# Mutational analysis of a minibinder for a CHAD domain-containing protein

The target is a CHAD domain-containing protein from Candidatus Aramenus sulfurataquae.

Target sequence: MWELGEVRDMDVLTCLDKDKRDYLARKVISQFGKMAKYELPRMYGSRLLVARRIKVNASALEVEEDFHEVRKRIRESRFLLESLGQYSSTLREISRTLGDMRDVYLYSVKCLKVERKVDWEKVDELRRKALEEIKRKLYLAGFT

Starting binder: DSSEEEIEELKLSIAIKTIIIKPLMRQAGRLIIKLESASPDDPRVSKLIEQIEDILDEISKLKREIRALMAELEEAKQ

Structure prediction before any mutation:
């Protein structure tokens, strides 16, 4: 299943031959193995402090002008909500859609060597939906 | 005391980043399993690599930030 909109053929990597693809596959497997051994600090946040951080992140998300930062802030908010027991299929789907847009952007830059304009009308639509869902999930978690 | 407030803010920043790293690691792990199971001709391989690289780059950034915050925390305790 190779389509420009969801998955390029070798597509984000269509400009890469099999040898480069195989190298990159081995590289990410190795990198993950090293990261999986990393011991995280034992610093714990309370539910209230996590909720406060989600609110701060949502305020920053509202005015964010960088596409990659919009995508990252939504993903971070989703994970913080999950730490409060609040799971959202809406936020997961928004994250996936923004990830697909990232893949198209990277293909244009890496393989076609052109600048691609981000579809900010779509990003703004997704941002508004994400902000509404974040507020709803905070309320369901007991925070206003 | 402002030093105590700084220490607590540093600890909270570190804690939030660890909360974010854990699901990123799980997501990357699931994708790694798919990548290792993929046949050589699976058309999804290139997408899997890009998705994993994106996640690993974010984890690396968060780890560098935690490292810097831990250094600041140690200085603030002195």
């Amino acid at each position: 299943m190779w389509e420009l909109g969801e998955v390029r053929d070798m597509d984000v990597l269509t400009c890469l031959d099999k040898d480069k693809r195989d190298y990159l596959a081995r590289k990410v497997i190795s990198q993950f193995g090293k990261m999986a051994k990393y011991e995280l600090p034992r610093m714990y946040g309370s539910r209230l402090l996590v909720a406060r951080r989600i609110k701060v992140n949502a305020s920053a998300l509202e005015v964010e002008e960088d596409f990659h930062e919009v995508r990252k802030r939504i993903r971070e908010s989703r994970f913080l909500l999950e730490s409060l027991g609040q799971y959202s299929s809406t936020l997961r789907e928004i994250s996936r859609t923004l990830g697909d847009m990232r893949d198209v952007y990277l293909y244009s830059v890496k393989c076609l060597k052109v600048e691609r304009k981000v579809d900010w009308e779509k990003v703004d639509e997704l941002r508004r939906k994400a902000l509404e869902e974040i507020k709803r999930k905070l309320y369901l978690a007991g925070f206003t | 005391d402002s030093s105590e407030e700084e220490i607590e803010e540093l600890k909270l920043s570190i804690a939030i980043k660890t909360i974010i790293i854990k699901p990123l690691m799980r997501q990357a792990g699931r994708l790694i399993i798919k990548l290792e199971s993929a046949s050589p001709d699976d058309p999804r391989v290139s997408k899997l690599i890009e998705q994993i690289e994106d996640i690993l780059d974010e984890i690396s950034k968060l780890k560098r930030e935690i490292r810097a915050l831990m250094a600041e925390l140690e200085e603030a305790k002195q």

All structures and outcomes here come from computational predictions, not from measurements.

## 1. Mutant I20L, A28R, V45I

This mutant ranks far lower than the starting design, which remains the current lead. Each new side chain keeps its predecessor's target partners: E76 and L80 for L20, F32 for R28, and R21 for I45. However, binder M25 loses target F32, M35 and A36. A long, charged arginine may crowd this hydrophobic patch, although the mutations are not tested separately.

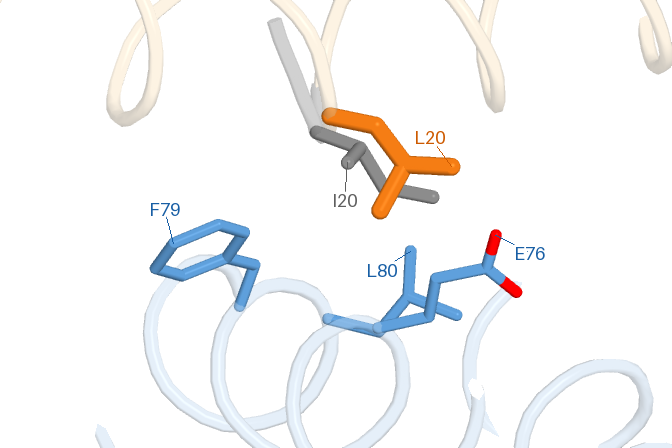
Binder I20L beside target E76, F79 and L80, with the old side chain gray, the new one orange and target residues blue. Only one of the repeated predictions is pictured each time, with dashes for its possible hydrogen bonds; only those that persist from model to model count as bonds in the text.

## 2. Mutant E36W, E50D, K63E

The ranking is essentially unchanged, and the current lead stays. W36 gives up the contact with target I29, the shorter D50 preserves the salt bridge to target K110, and E63 still lies against target Y38 despite its reversed charge.

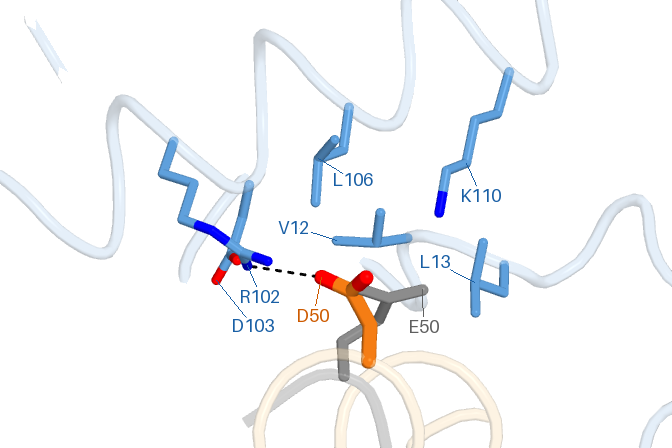
Binder E50D with target L13, D103, L106 and K110.

## 3. Mutant L12D, I16L

This pair is predicted to improve binding, and the mutant becomes the current lead. On the binder's first helix, D12 retains the contact with target L49. L16 keeps target V50 and R53 and exchanges L80 for L49. Leucine branches farther from the backbone than isoleucine and may fit this largely hydrophobic surface better. Binder E58 also loses an unfavorable approach to target E76, so the source of the gain is uncertain.

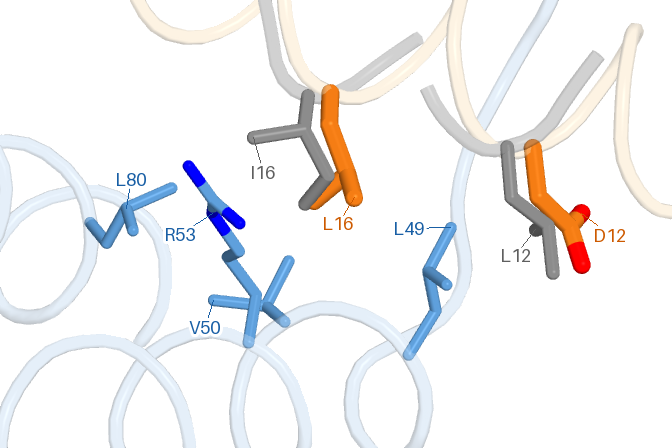
Binder I16L and L12D with target L49, V50, R53 and L80.

## 4. Mutant I19M, A28W, I49W

Predicted affinity is much lower, and the mutations are dropped. M19 engages target V50, W28 reaches target M35 as well as F32, and W49 trades target R21 for V28. Meanwhile, binder M25 shifts from target F32 and A36 toward Y38 and L40. As in mutant 1, a large residue at binder position 28 accompanies the loss of M25 contacts, which suggests crowding.

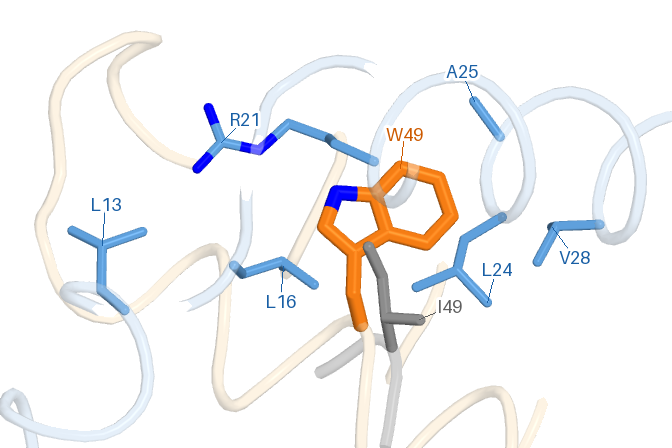
Binder I49W with target R21, L24, A25 and V28.

## 5. Mutant I14V, L35Y, D54E

The mutant ranks about level with the current lead and is not adopted. V14 still meets target P41 and M43, and Y35 still meets target A25 and I29. E54 forms salt bridges with target R71 and R102, where D54 pairs with R71 and R75. This arginine cluster appears to accommodate either acid.

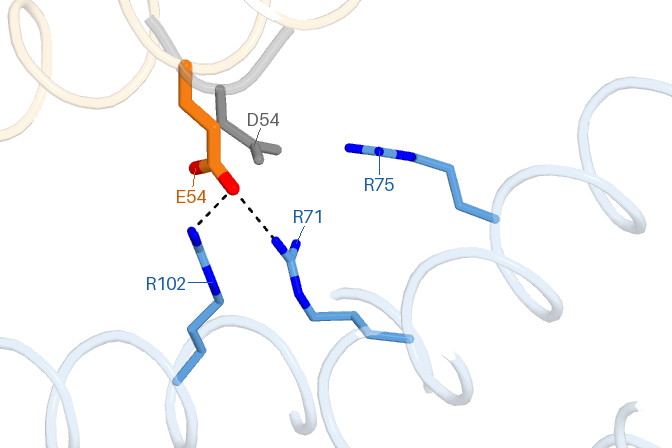
Binder D54E with target R71, R75 and R102.

## 6. Mutant A15T, Q27E, D54G

By the model, this mutant is less likely to bind, so it is set aside. T15 keeps target M43 but exchanges Y44 for L49. E27 loses the glutamine's marginal contact with target R75 and F79. G54 gives up the salt bridges to the arginine cluster, while binder E58 switches from target K72 to R75. Any of these changes could contribute.

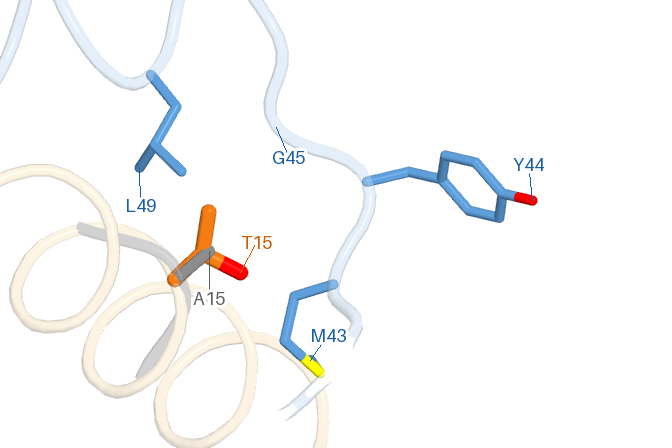
Binder A15T with target M43, Y44, G45 and L49.

## 7. Mutant A28G, Q51R

Predicted binding is about the same, and neither mutation is kept. G28 only grazes target F32. R51 forms salt bridges with target D100 and D103, where glutamine has no stable partner. Shrinking binder position 28 seems easier to tolerate than enlarging it, although the new salt bridges could mask a cost.

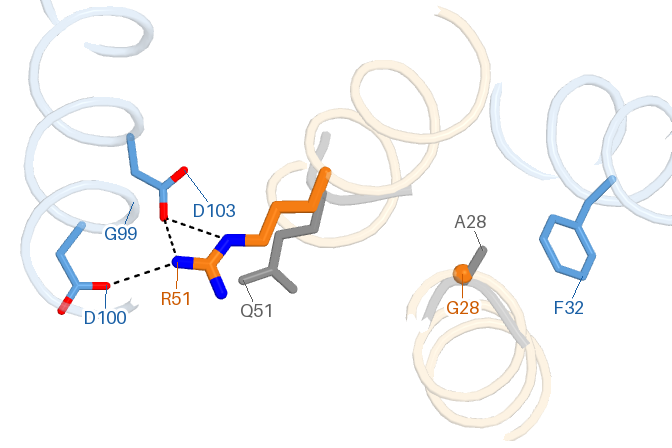
Binder Q51R and A28G with target F32, D100 and D103.

## 8. Mutant I21L, E53D

These conservative mutations leave the ranking much as it is, and the current lead stands. L21 adds target Y38 to the existing contact with L40, whereas the shorter D53 largely withdraws from target V28. Binder M25 also loses target F32, so that loss alone need not be costly.

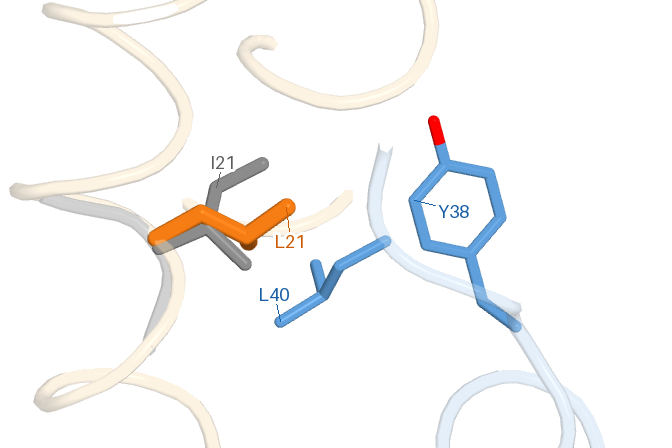
Binder I21L with target Y38 and L40.

## 9. Mutant M25L, V45Y

The mutant ranks similarly to the current lead and is not retained. L25 keeps target M35 but no longer reaches F32 or A36. Y45 gains target A25, where the current lead's valine has no persistent contact. The effects may offset each other, or both may be small.

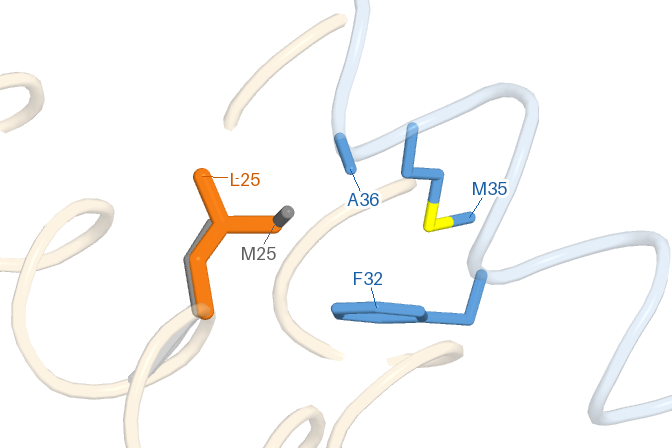
Binder M25L with target F32, M35 and A36.

## 10. Mutant L16D, E36L, V45G

This combination is predicted to impair binding severely and is discarded. D16 loses target V50 and only brushes L49 and R53, while binder I19 takes up contacts with those residues. L36 keeps target I29, and G45, like the valine, has no stable partner. The likeliest cause is the short, charged aspartate replacing leucine on a largely hydrophobic surface, though glycine could also destabilize the binder's second helix.

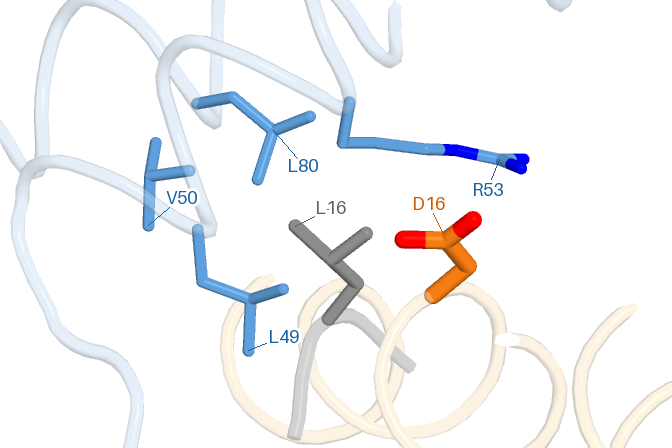
Binder L16D with target L49, V50, R53 and L80.

## 11. Mutant K11Q, I32V, K47N

Predicted affinity hardly moves, so the current lead is unchanged. Q11 maintains the contact with target M43, and the smaller V32 keeps target I29 and F32 but loses V28. Neutral N47 gives up the salt bridge to target D100, which appears dispensable here.

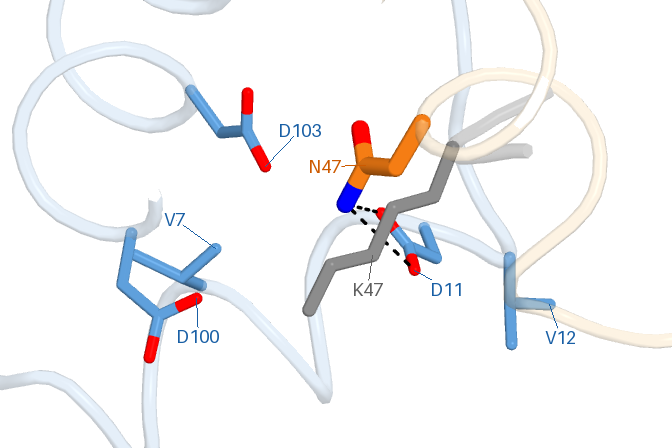
Binder K47N with target D11, D100 and D103.

## 12. Mutant A15T, D54G, K63I

This mutant ranks on a par with the current lead and is not carried forward. T15 touches target M43, G45 and L49 but not Y44, and G54 again loses its salt bridges. I63 adds target M35 to the contact with Y38. Mutant 6 shares A15T and D54G yet ranks lower, suggesting that Q27E is harmful there or that the hydrophobic I63 compensates here.

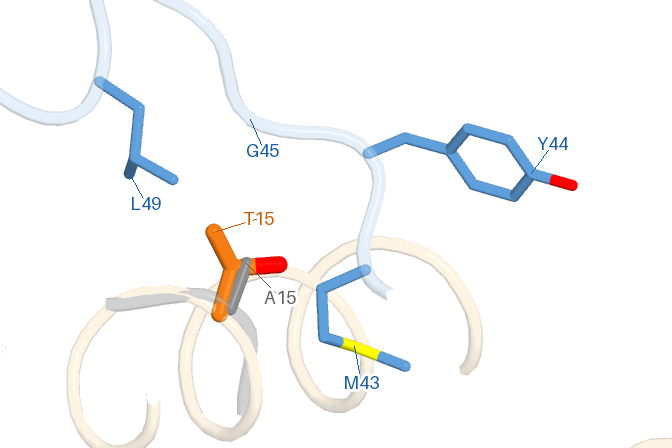
Binder A15T with target M43, Y44, G45 and L49.

## 13. Mutant I20V, K47E

The mutant ranks far worse and is rejected. V20 retains target E76 and L80, but nearby contacts change: binder K11, D12 and I14 lose target M43, L49 and P41, respectively. E47 loses the salt bridge to target D100. Since N47 is tolerated in mutant 11, the penalty more plausibly reflects a negative charge near target acids, a poorer fit of valine, or both.

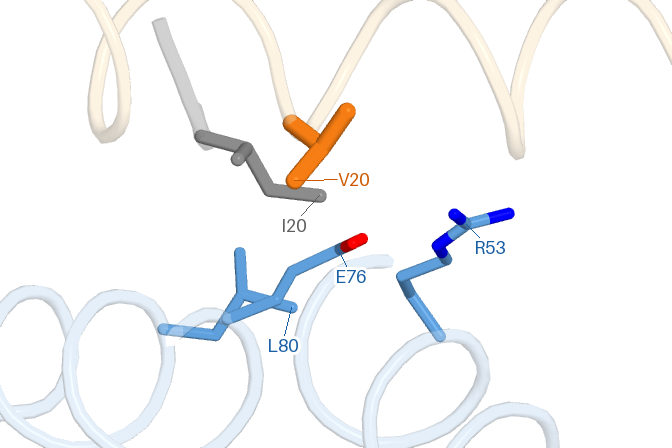
Binder I20V with target R53, E76 and L80.

## 14. Mutant I14R, I49S

The model makes this mutant less likely to bind, and the current lead holds. R14 keeps target M43 but loses P41. The small, polar S49 keeps target L24 but loses R21 and A25. Each mutation removes hydrophobic contact, so either could explain the decline.

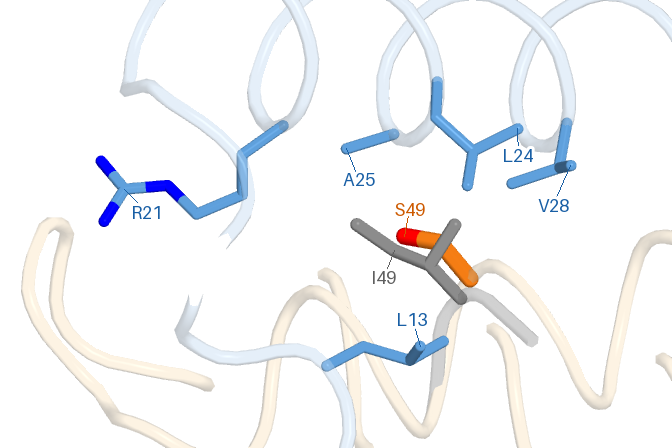
Binder I49S with target R21, L24, A25 and V28.

## 15. Mutant P43G, S46G, L56N

The ranking shows no clear change, and the mutations are not kept. G43, in the binder's loop, remains peripheral. G46 loses target L13 but hydrogen-bonds to target D11 through its backbone. N56 loses target Q31, keeps F32 and M35, and hydrogen-bonds to the backbone of target V28, which may offset the reduced hydrophobicity.

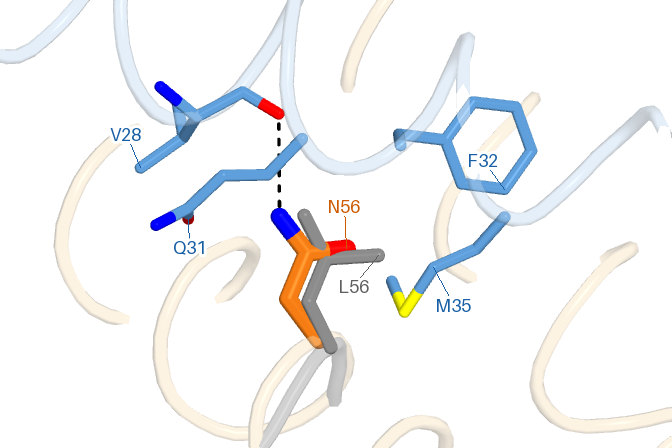
Binder L56N with target V28, Q31, F32 and M35.

## 16. Mutant D1S, P23G, E50M

Predicted affinity is higher, and this mutant becomes the current lead. Binder position 1 has no stable target contact before or after. G23 largely releases target F79, while binder Q27 gains it and binder R26 forms a salt bridge with target E82. Removing a mid-helix proline may let this segment settle. M50 gives up the salt bridge to target K110, keeps L13 and L106, and adds D103. Methionine plausibly suits these leucines better than glutamate does, but no mutation's contribution is isolated.

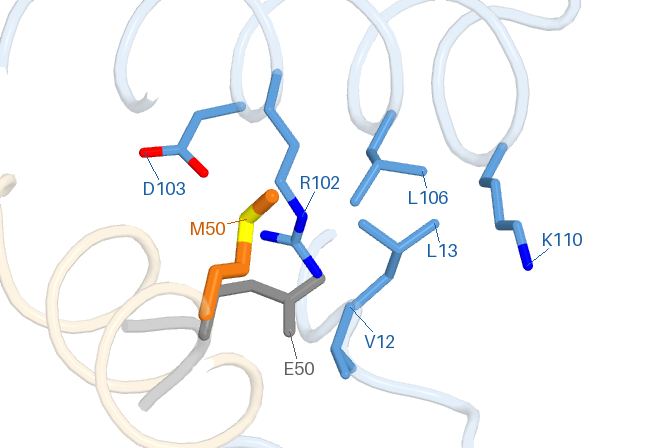
Binder E50M with target L13, D103, L106 and K110.

## Final design and target preferences

Mutant 16 is the best design overall and ranks above the start, with a confidently predicted interface. It carries D1S, L12D, I16L, P23G and E50M.

Final binder: SSSEEEIEELKDSIALKTIIIKGLMRQAGRLIIKLESASPDDPRVSKLIMQIEDILDEISKLKREIRALMAELEEAKQ

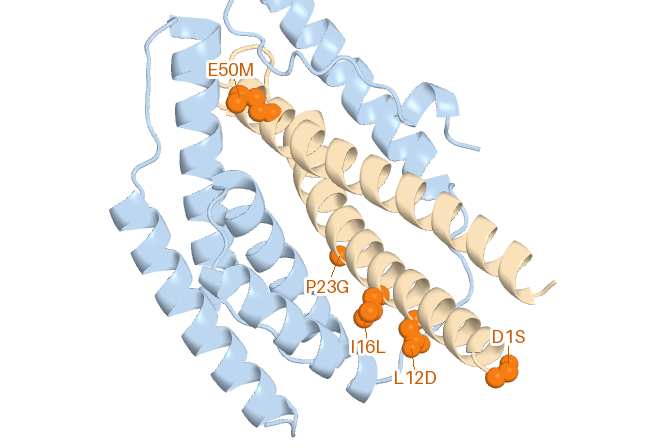
The final complex, with the target pale blue, the binder pale orange and side chains that differ from the start as orange spheres.

The predictions favor medium-sized hydrophobic side chains along both binder helices, although every inference rests on combined mutations. On the first helix, these are isoleucine or valine at 14 against target P41 and M43, leucine at 16 against target L49 and V50, and isoleucine at 20 against target L80. Position 28, facing target F32, is best kept small. On the second helix, they are isoleucine at 49 against target L24 and A25, and methionine at 50 against target L13 and L106, the latter favored alongside removal of binder P23.

Individual salt bridges appear more negotiable, including those from binder positions 47 and 54. The predictions argue against bulk at binder position 28, aspartate at 16, glutamate at 47, and tryptophan or serine at 49. Even conservative replacements of binder I20 warrant caution, because both occur in mutants that rank far lower.